# A minibinder against a bacterial EndoU nuclease domain

The target is an EndoU nuclease domain-containing protein from Pseudomonadota, and the sequence here may be just one domain of it. The binding site consists mostly of strands and loops, with many lysines and several aromatic side chains.

Target sequence: MNTDHILNGEIKTYRDGTKVGTGGHYLKDPNIQVYKWTGEADANGVTKGYIKVRDPATGNWYKKKGETTFFPKHWSKRQTEMEIKSAFENSKPHPKNNEMWIGTSSSGIEMQGFYKIPNGTGATAWPIYNKGK

The starting design, a helical minibinder of 83 residues: MALSREEREIRRFRREFDAYYESLSGGPLSRRQRREGRRLRRELRRLQRRFRGPLMREFAEELREEVEDTPNAAELVNIFFSD

Predicted starting complex, target first:
Amino acid sequence: MNTDHILNGEIKTYRDGTKVGTGGHYLKDPNIQVYKWTGEADANGVTKGYIKVRDPATGNWYKKKGETTFFPKHWSKRQTEMEIKSAFENSKPHPKNNEMWIGTSSSGIEMQGFYKIPNGTGATAWPIYNKGK
Amino acid sequence: MALSREEREIRRFRREFDAYYESLSGGPLSRRQRREGRRLRRELRRLQRRFRGPLMREFAEELREEVEDTPNAAELVNIFFSD
């Protein structure tokens, strides 16, 4: 699992020099800031919104282009890592894309991610937002 | 300095893709959104067949990485990158 990407976020530089945030699903991380909320907590405590990610080397903040789901805000980092691990260990290939996995953590949180991202390392994970539950 | 034909086509496609991407809400795609996604996929494939060098490959990889961390990732990757 690529824990830094998933929890802390990363900065990606495109070939034209543009910088964007990636990952960043753990609300307690100091390098993650939500600037627009788009979903209230669902029955499992998962939220969603738009974030910016801080580059720790420069202190500059860069927006992530896509919407981001967040693990329940009251989870410690250790619990979050354990839940991600359990979801991945119990996972199956995603029915729509066999490069992705889908699983349910030991506490009942549905998660998905990629087994390996292009030009990256390790698997990714994020919680699935279930507005209707 | 003048942009190459490839660079101009990439910039044009990037603008269309960004407008589409910003229109998505993170939930399941509507029929209209799927149709527009398939149109953009056809344009991307046309560019990839025409321009087979590292610039186009890097551009396509950038797009894929961008969508992989969104709630729509399974649908978007399937639309743009599965064939």
């Amino acid at each position: 699992m690529n824990t830094d990407h998933i929890l802390n976020g990363e900065i990606k530089t495109y070939r034209d020099g543009t910088k964007v945030g990636t990952g960043g699903h753990y609300l307690k991380d100091p390098n993650i800031q939500v600037y627009k909320w788009t979903g209230e907590a669902d029955a499992n405590g998962v939220t969603k919104g738009y974030i910016k990610v801080r580059d720790p080397a420069t202190g500059n903040w860069y927006k992530k282009k896509g919407e981001t789901t967040f693990f329940p805000k009251h989870w410690s980092k250790r619990q979050t890592e354990m839940e991600i691990k359990s979801a991945f260990e119990n996972s199956k290939p995603h029915p729509k894309n066999n490069e992705m996995w889908i699983g349910t953590s030991s506490s009942g949180i549905e998660m998905q991610g990629f087994y390996k991202i292009p030009n990256g390392t390790g698997a990714t994970a994020w919680p699935i937002y279930n507005k209707g539950k | 300095m003048a942009l190459s034909r490839e660079e101009r086509e990439i910039r044009r496609f990037r603008r269309e893709f960004d407008a589409y991407y910003e229109s998505l809400s993170g939930g399941p795609l509507s029929r209209r959104q799927r149709r527009e996604g398939r149109r953009l996929r056809r344009e991307l494939r046309r560019l990839q067949r025409r321009f087979r060098g590292p610039l186009m490959r890097e551009f396509a990889e950038e797009l894929r990485e961008e969508v992989e961390d969104t709630p729509n990732a399974a649908e978007l990757v399937n639309i743009f990158f599965s064939d």

All structures and changes in binding described here come from computation, not experiment. Each variant is made from the baseline, the best design so far, and ranked against it. Substitutions are always in the binder, and target residues are identified as such.

## Helices 1 and 3

What does D18N do in helix 1, where D18 forms a salt bridge with target K65?

The variant ranks lower than the starting design, and its position on the target is uncertain. Asparagine is about the size of aspartate but neutral, which suggests that the charge matters here.

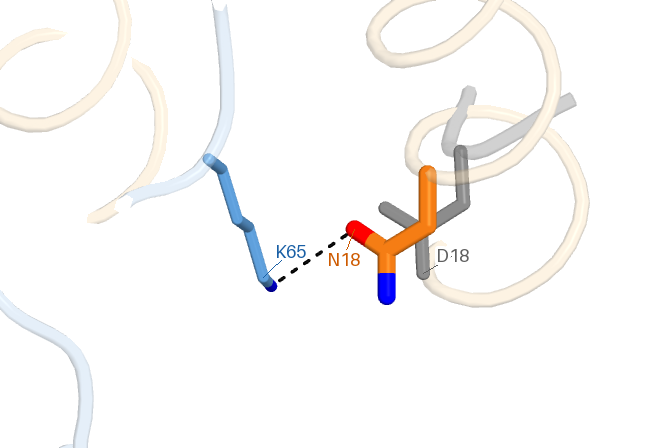
D18N beside target K65, with the old side chain in gray, the new one in orange and the target in blue. Here and below, any dashes link polar atoms that lie close in one sampled model; the text follows the consensus of the predictions, so the two can differ.

How does E61N/E65L fare in helix 3, where E61 has no steady partner and E65 lies against target K12 in a salt bridge?

It ranks lower, with no reliable binding arrangement. Leucine cannot pair with the lysine's charge, a plausible cause, although neither substitution is tested alone.

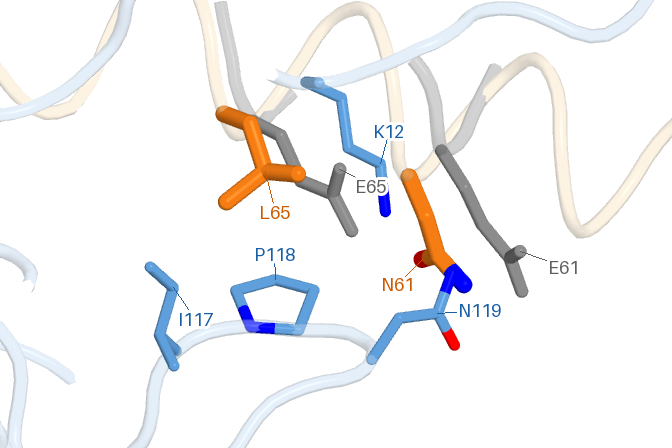
E65L and E61N with target K12, I117, P118 and N119.

What about Y21F/E58D, given that Y21 in helix 1 rests on target K65 and G66, while E58 in helix 3 only grazes target R15?

This pair ranks far higher and becomes the baseline. F21 keeps the same contacts without the hydroxyl, and D58 settles against target R15 in a salt bridge. Elsewhere, binder E66 gains packing with target Y14, and binder R34 is no longer near the like charge of target K96. The shorter acid may suit the arginine better, but either substitution could account for the gain.

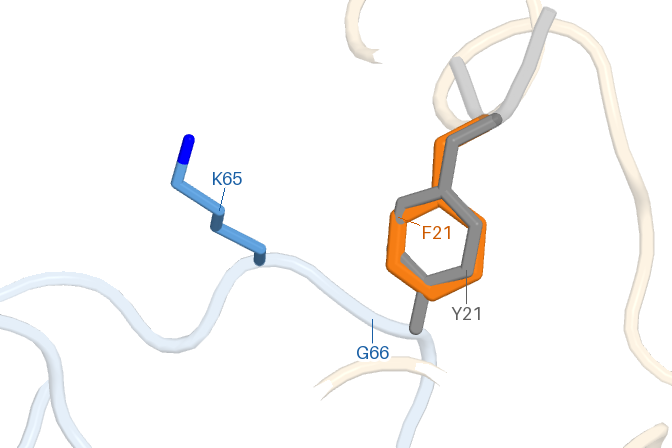
Y21F next to target K65 and G66.

What follows when D18L/F21R replaces both the acid paired with target K65 and the ring lying on target K65 and G66?

The result ranks lower. Both new side chains touch target K65, but the salt bridge to it and the contact with target G66 are gone. Binder R11 and R14 form salt bridges with target D16, which apparently do not make up for trading an acid for a base beside a lysine.

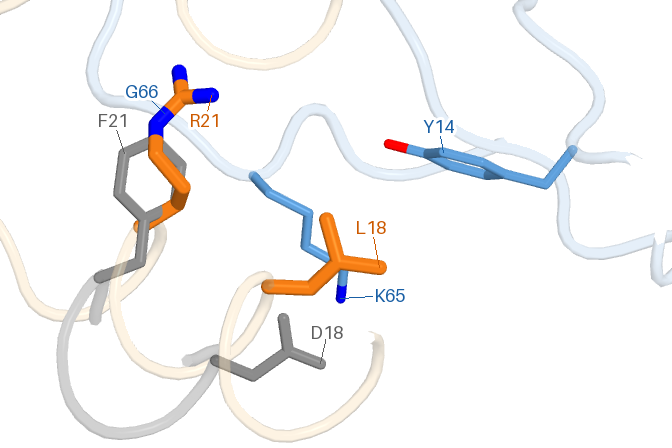
F21R and D18L with target Y14, K65 and G66.

## The binder's loops and their flanking helices

How does S25R affect the loop after helix 1, where S25 just brushes target E67?

It ranks higher and is carried forward. R25 reaches a target strand, lying against T38 there, and hydrogen bonds to target Y50. The extra reach seems to outweigh its closeness to the positive charge of target K36.

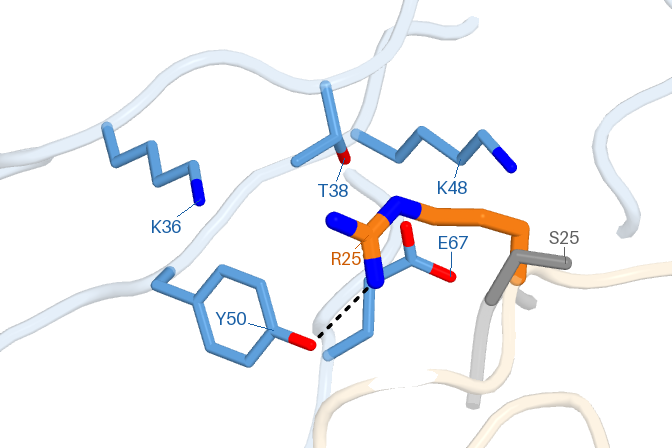
S25R among target K36, T38, K48, Y50 and E67.

What comes of P71R/A74R? In the loop before helix 4, P71 sits against target E67 and T69, with a backbone hydrogen bond to target Q112. In the helix itself, A74 touches target H94 and M100.

The variant ranks far lower. R71 gains a salt bridge and a backbone hydrogen bond with target E67, but loses the bond to target Q112 and approaches target K48. R74 ends up beside target K96. Repulsion from these lysines, added bulk or the loss of proline's rigidity could each contribute.

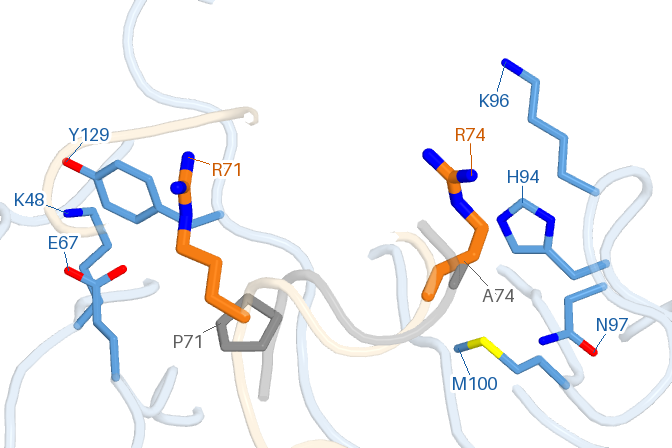
P71R and A74R with target K48, E67, H94, K96 and M100.

What does D18L do by itself, in place of the aspartate paired with target K65?

Alone, it ranks far lower, and the binder cannot be placed with confidence. Together with D18N, this suggests that a hydrophobic side chain and a neutral polar one both fail to stand in for the charge.

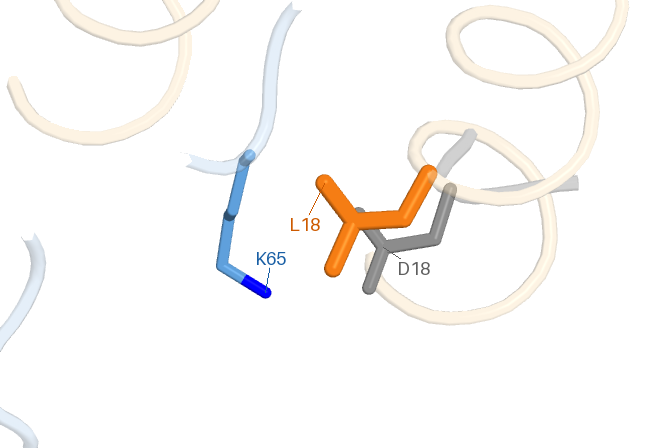
D18L near target K65, with the variant laid onto the baseline's pose.

How does helix 4 respond to A74I/V77L, where A74 meets target H94 and M100, and V77 lightly contacts target N97 and F114?

The design ranks far lower and has no dependable predicted complex. Both variants that enlarge A74 fare poorly, so room there may be limited, though each carries a second substitution.

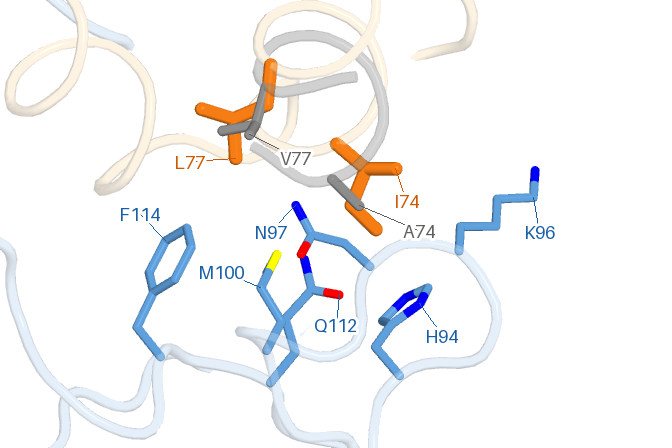
A74I and V77L facing target H94, N97, M100 and F114.

## Around helix 1 and the loop after it

What is the effect of R14V/E61K, with R14 of helix 1 near the like charge of target K65, and E61 at the fringe of target P118?

This combination ranks far lower, leaving the binder's placement unresolved. Removing an apparent repulsion might be expected to help, so the old contacts do not explain the result.

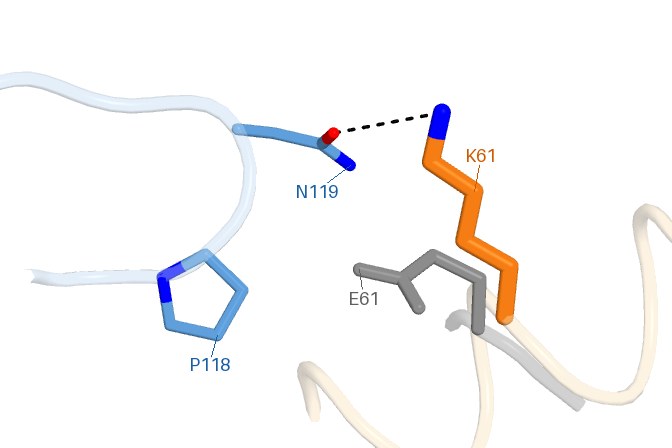
E61K near target P118 and N119.

What happens with E22R/R25V? E22 has a backbone hydrogen bond to target Y50, while R25 bonds to that tyrosine, touches target T38 and lies near target K36.

The ranking is about level, and the baseline stays. V25 only skims target K48 and E67, but R22 lies against target Y50 and hydrogen bonds to target Y35, close to target K36. One arginine may be compensating for the other on the same patch.

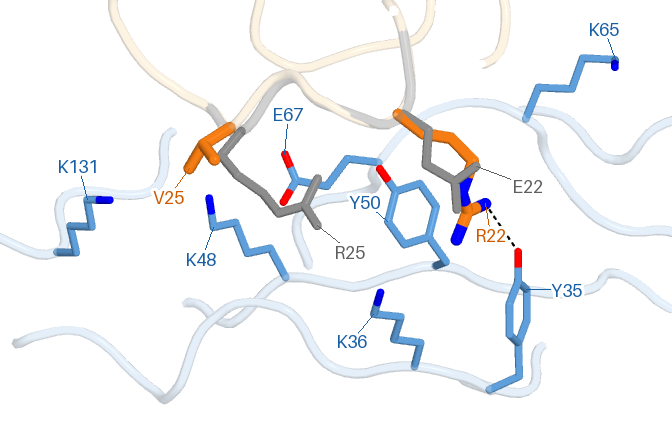
R25V and E22R with target Y35, K36, K48, Y50 and E67.

And R14G alone, which removes the arginine side chain near target K65?

It ranks far lower, with no trustworthy arrangement on the target. Glycine may destabilize helix 1, but the valine variant also fares poorly, so the arginine may have a role that its contacts do not reveal.

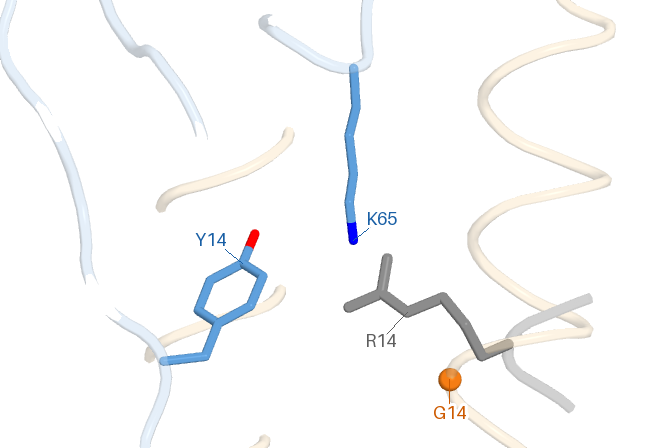
R14G with target Y14 and K65.

What does G26K do to the loop, where the backbone of G26 hydrogen bonds to target E67?

The variant ranks far lower. K26 finds no steady partner, although binder E68 gains a salt bridge with target K116. Glycine permits backbone shapes that other residues resist, and the loop may need one to reach the target.

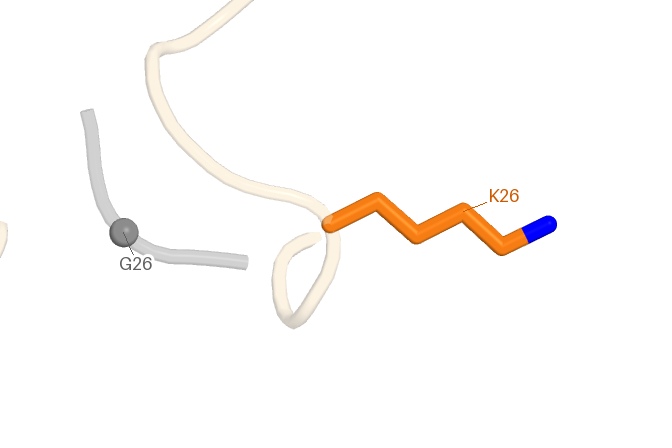
G26K, with the old binder laid onto the new pose and no target residue close enough to draw.

## Helix 3 and the surrounding contacts

How does E62D/P71D compare? E62 lies along target Y14 and hydrogen bonds to the backbone of target R15, while P71 contacts target E67, T69 and Q112.

It ranks far lower, and no clear binding mode emerges. D62 may be too short to reach the target backbone, and D71 would put an acid beside target E67 while loosening the loop. These effects cannot be separated.

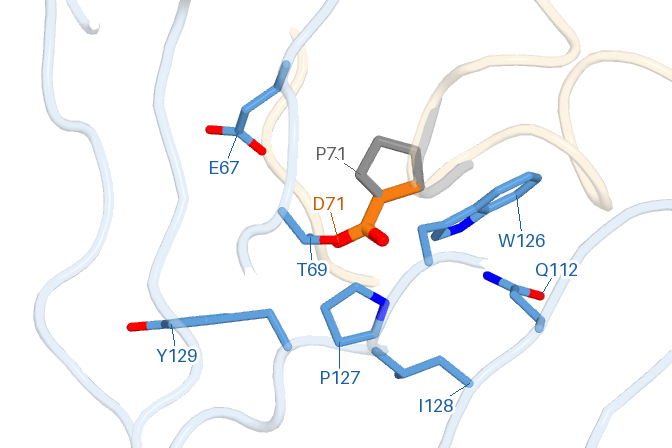
P71D with target E67, T69, Q112 and W126.

Where does E22D/E68M land, given E22's backbone bond to target Y50 and E68's place against target F114, near the like charge of target E99?

It ranks higher and becomes the baseline. D22 retains the backbone bond, M68 nestles against target F114 and P118, and binder E65 gains packing with target K12. Methionine plausibly suits this hydrophobic patch and relieves the repulsion, though E22D may also contribute.

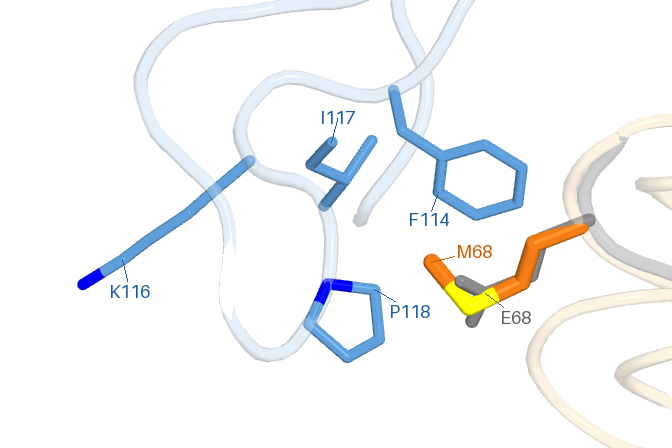
E68M beside target F114, K116, I117 and P118.

What results from R25E/R64L? In this baseline R25 contacts target T38, K48 and Y50 and forms a salt bridge with target E67, while R64 forms one with target E99.

The pair ranks lower. E25 makes only glancing contact with target K48 and E67, as does L64 with target P118. Losing the salt bridges and the arginine's reach to the strands is the likely cost.

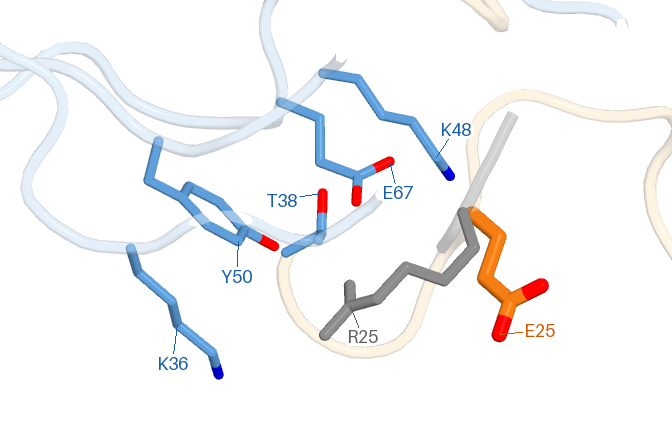
R25E among target K36, T38, K48, Y50 and E67.

What does D58W/E62A do, where D58 pairs with target R15, and E62 engages both that residue's backbone and target Y14?

This variant ranks far lower, and its docking is uncertain. Neither replacement is acidic, so the polar hold on target R15 is probably lost, and tryptophan may also be too bulky.

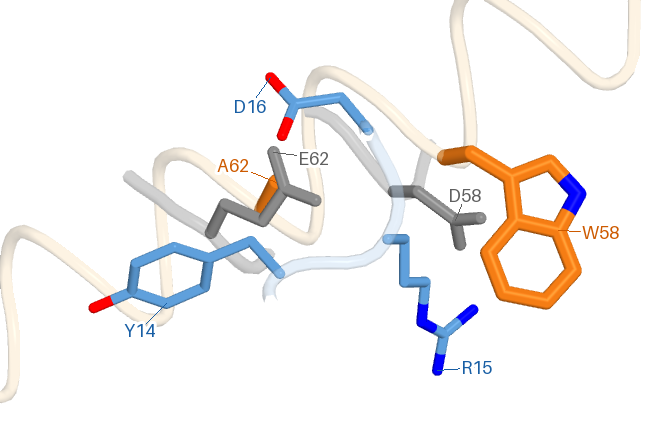
E62A and D58W with target Y14, R15 and D16.

## The whole interface

The best design overall carries Y21F/E22D/S25R/E58D/E68M. It ranks far higher than the start, and its interface is predicted with confidence.

Its sequence: MALSREEREIRRFRREFDAYFDSLRGGPLSRRQRREGRRLRRELRRLQRRFRGPLMRDFAEELREEVMDTPNAAELVNIFFSD

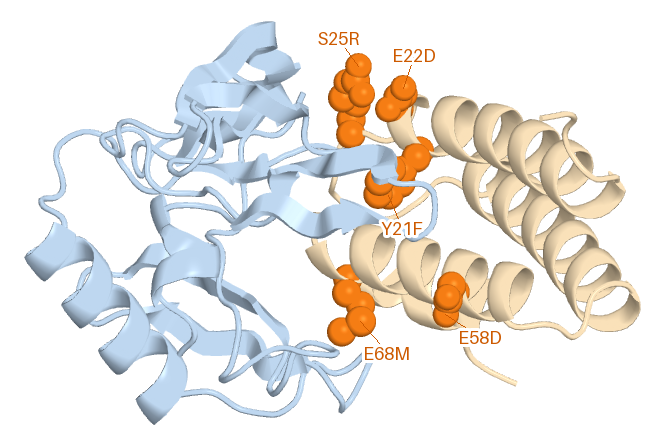
The final complex, with the target in pale blue, the binder in pale orange and the side chains that differ from the start as orange spheres.

What does this target want from a binder?

The predictions favor acids facing its basic residues: binder D18 at target K65, D58 at target R15, E65 at target K12 and D69 at target K64. The evidence is most direct for D18, while D69 is never varied. Binder E62 and E66 add contacts with target Y14, and R64 pairs with target E99.

Among these charges, the favored side chains are nonpolar: phenylalanine at 21 against target K65 and G66, methionine at 68 against target F114 and P118, proline at 71, and small alanines at 73 and 74 by target M100. An arginine reaching target Y50 is favored at 25, and one at 22 may serve similarly.

The predictions argue against neutralizing D18 or replacing R14 or G26. On the less direct evidence of paired substitutions, they also disfavor enlarging A74, putting a charge at 71, shortening E62 and removing the acids at 58 or 65.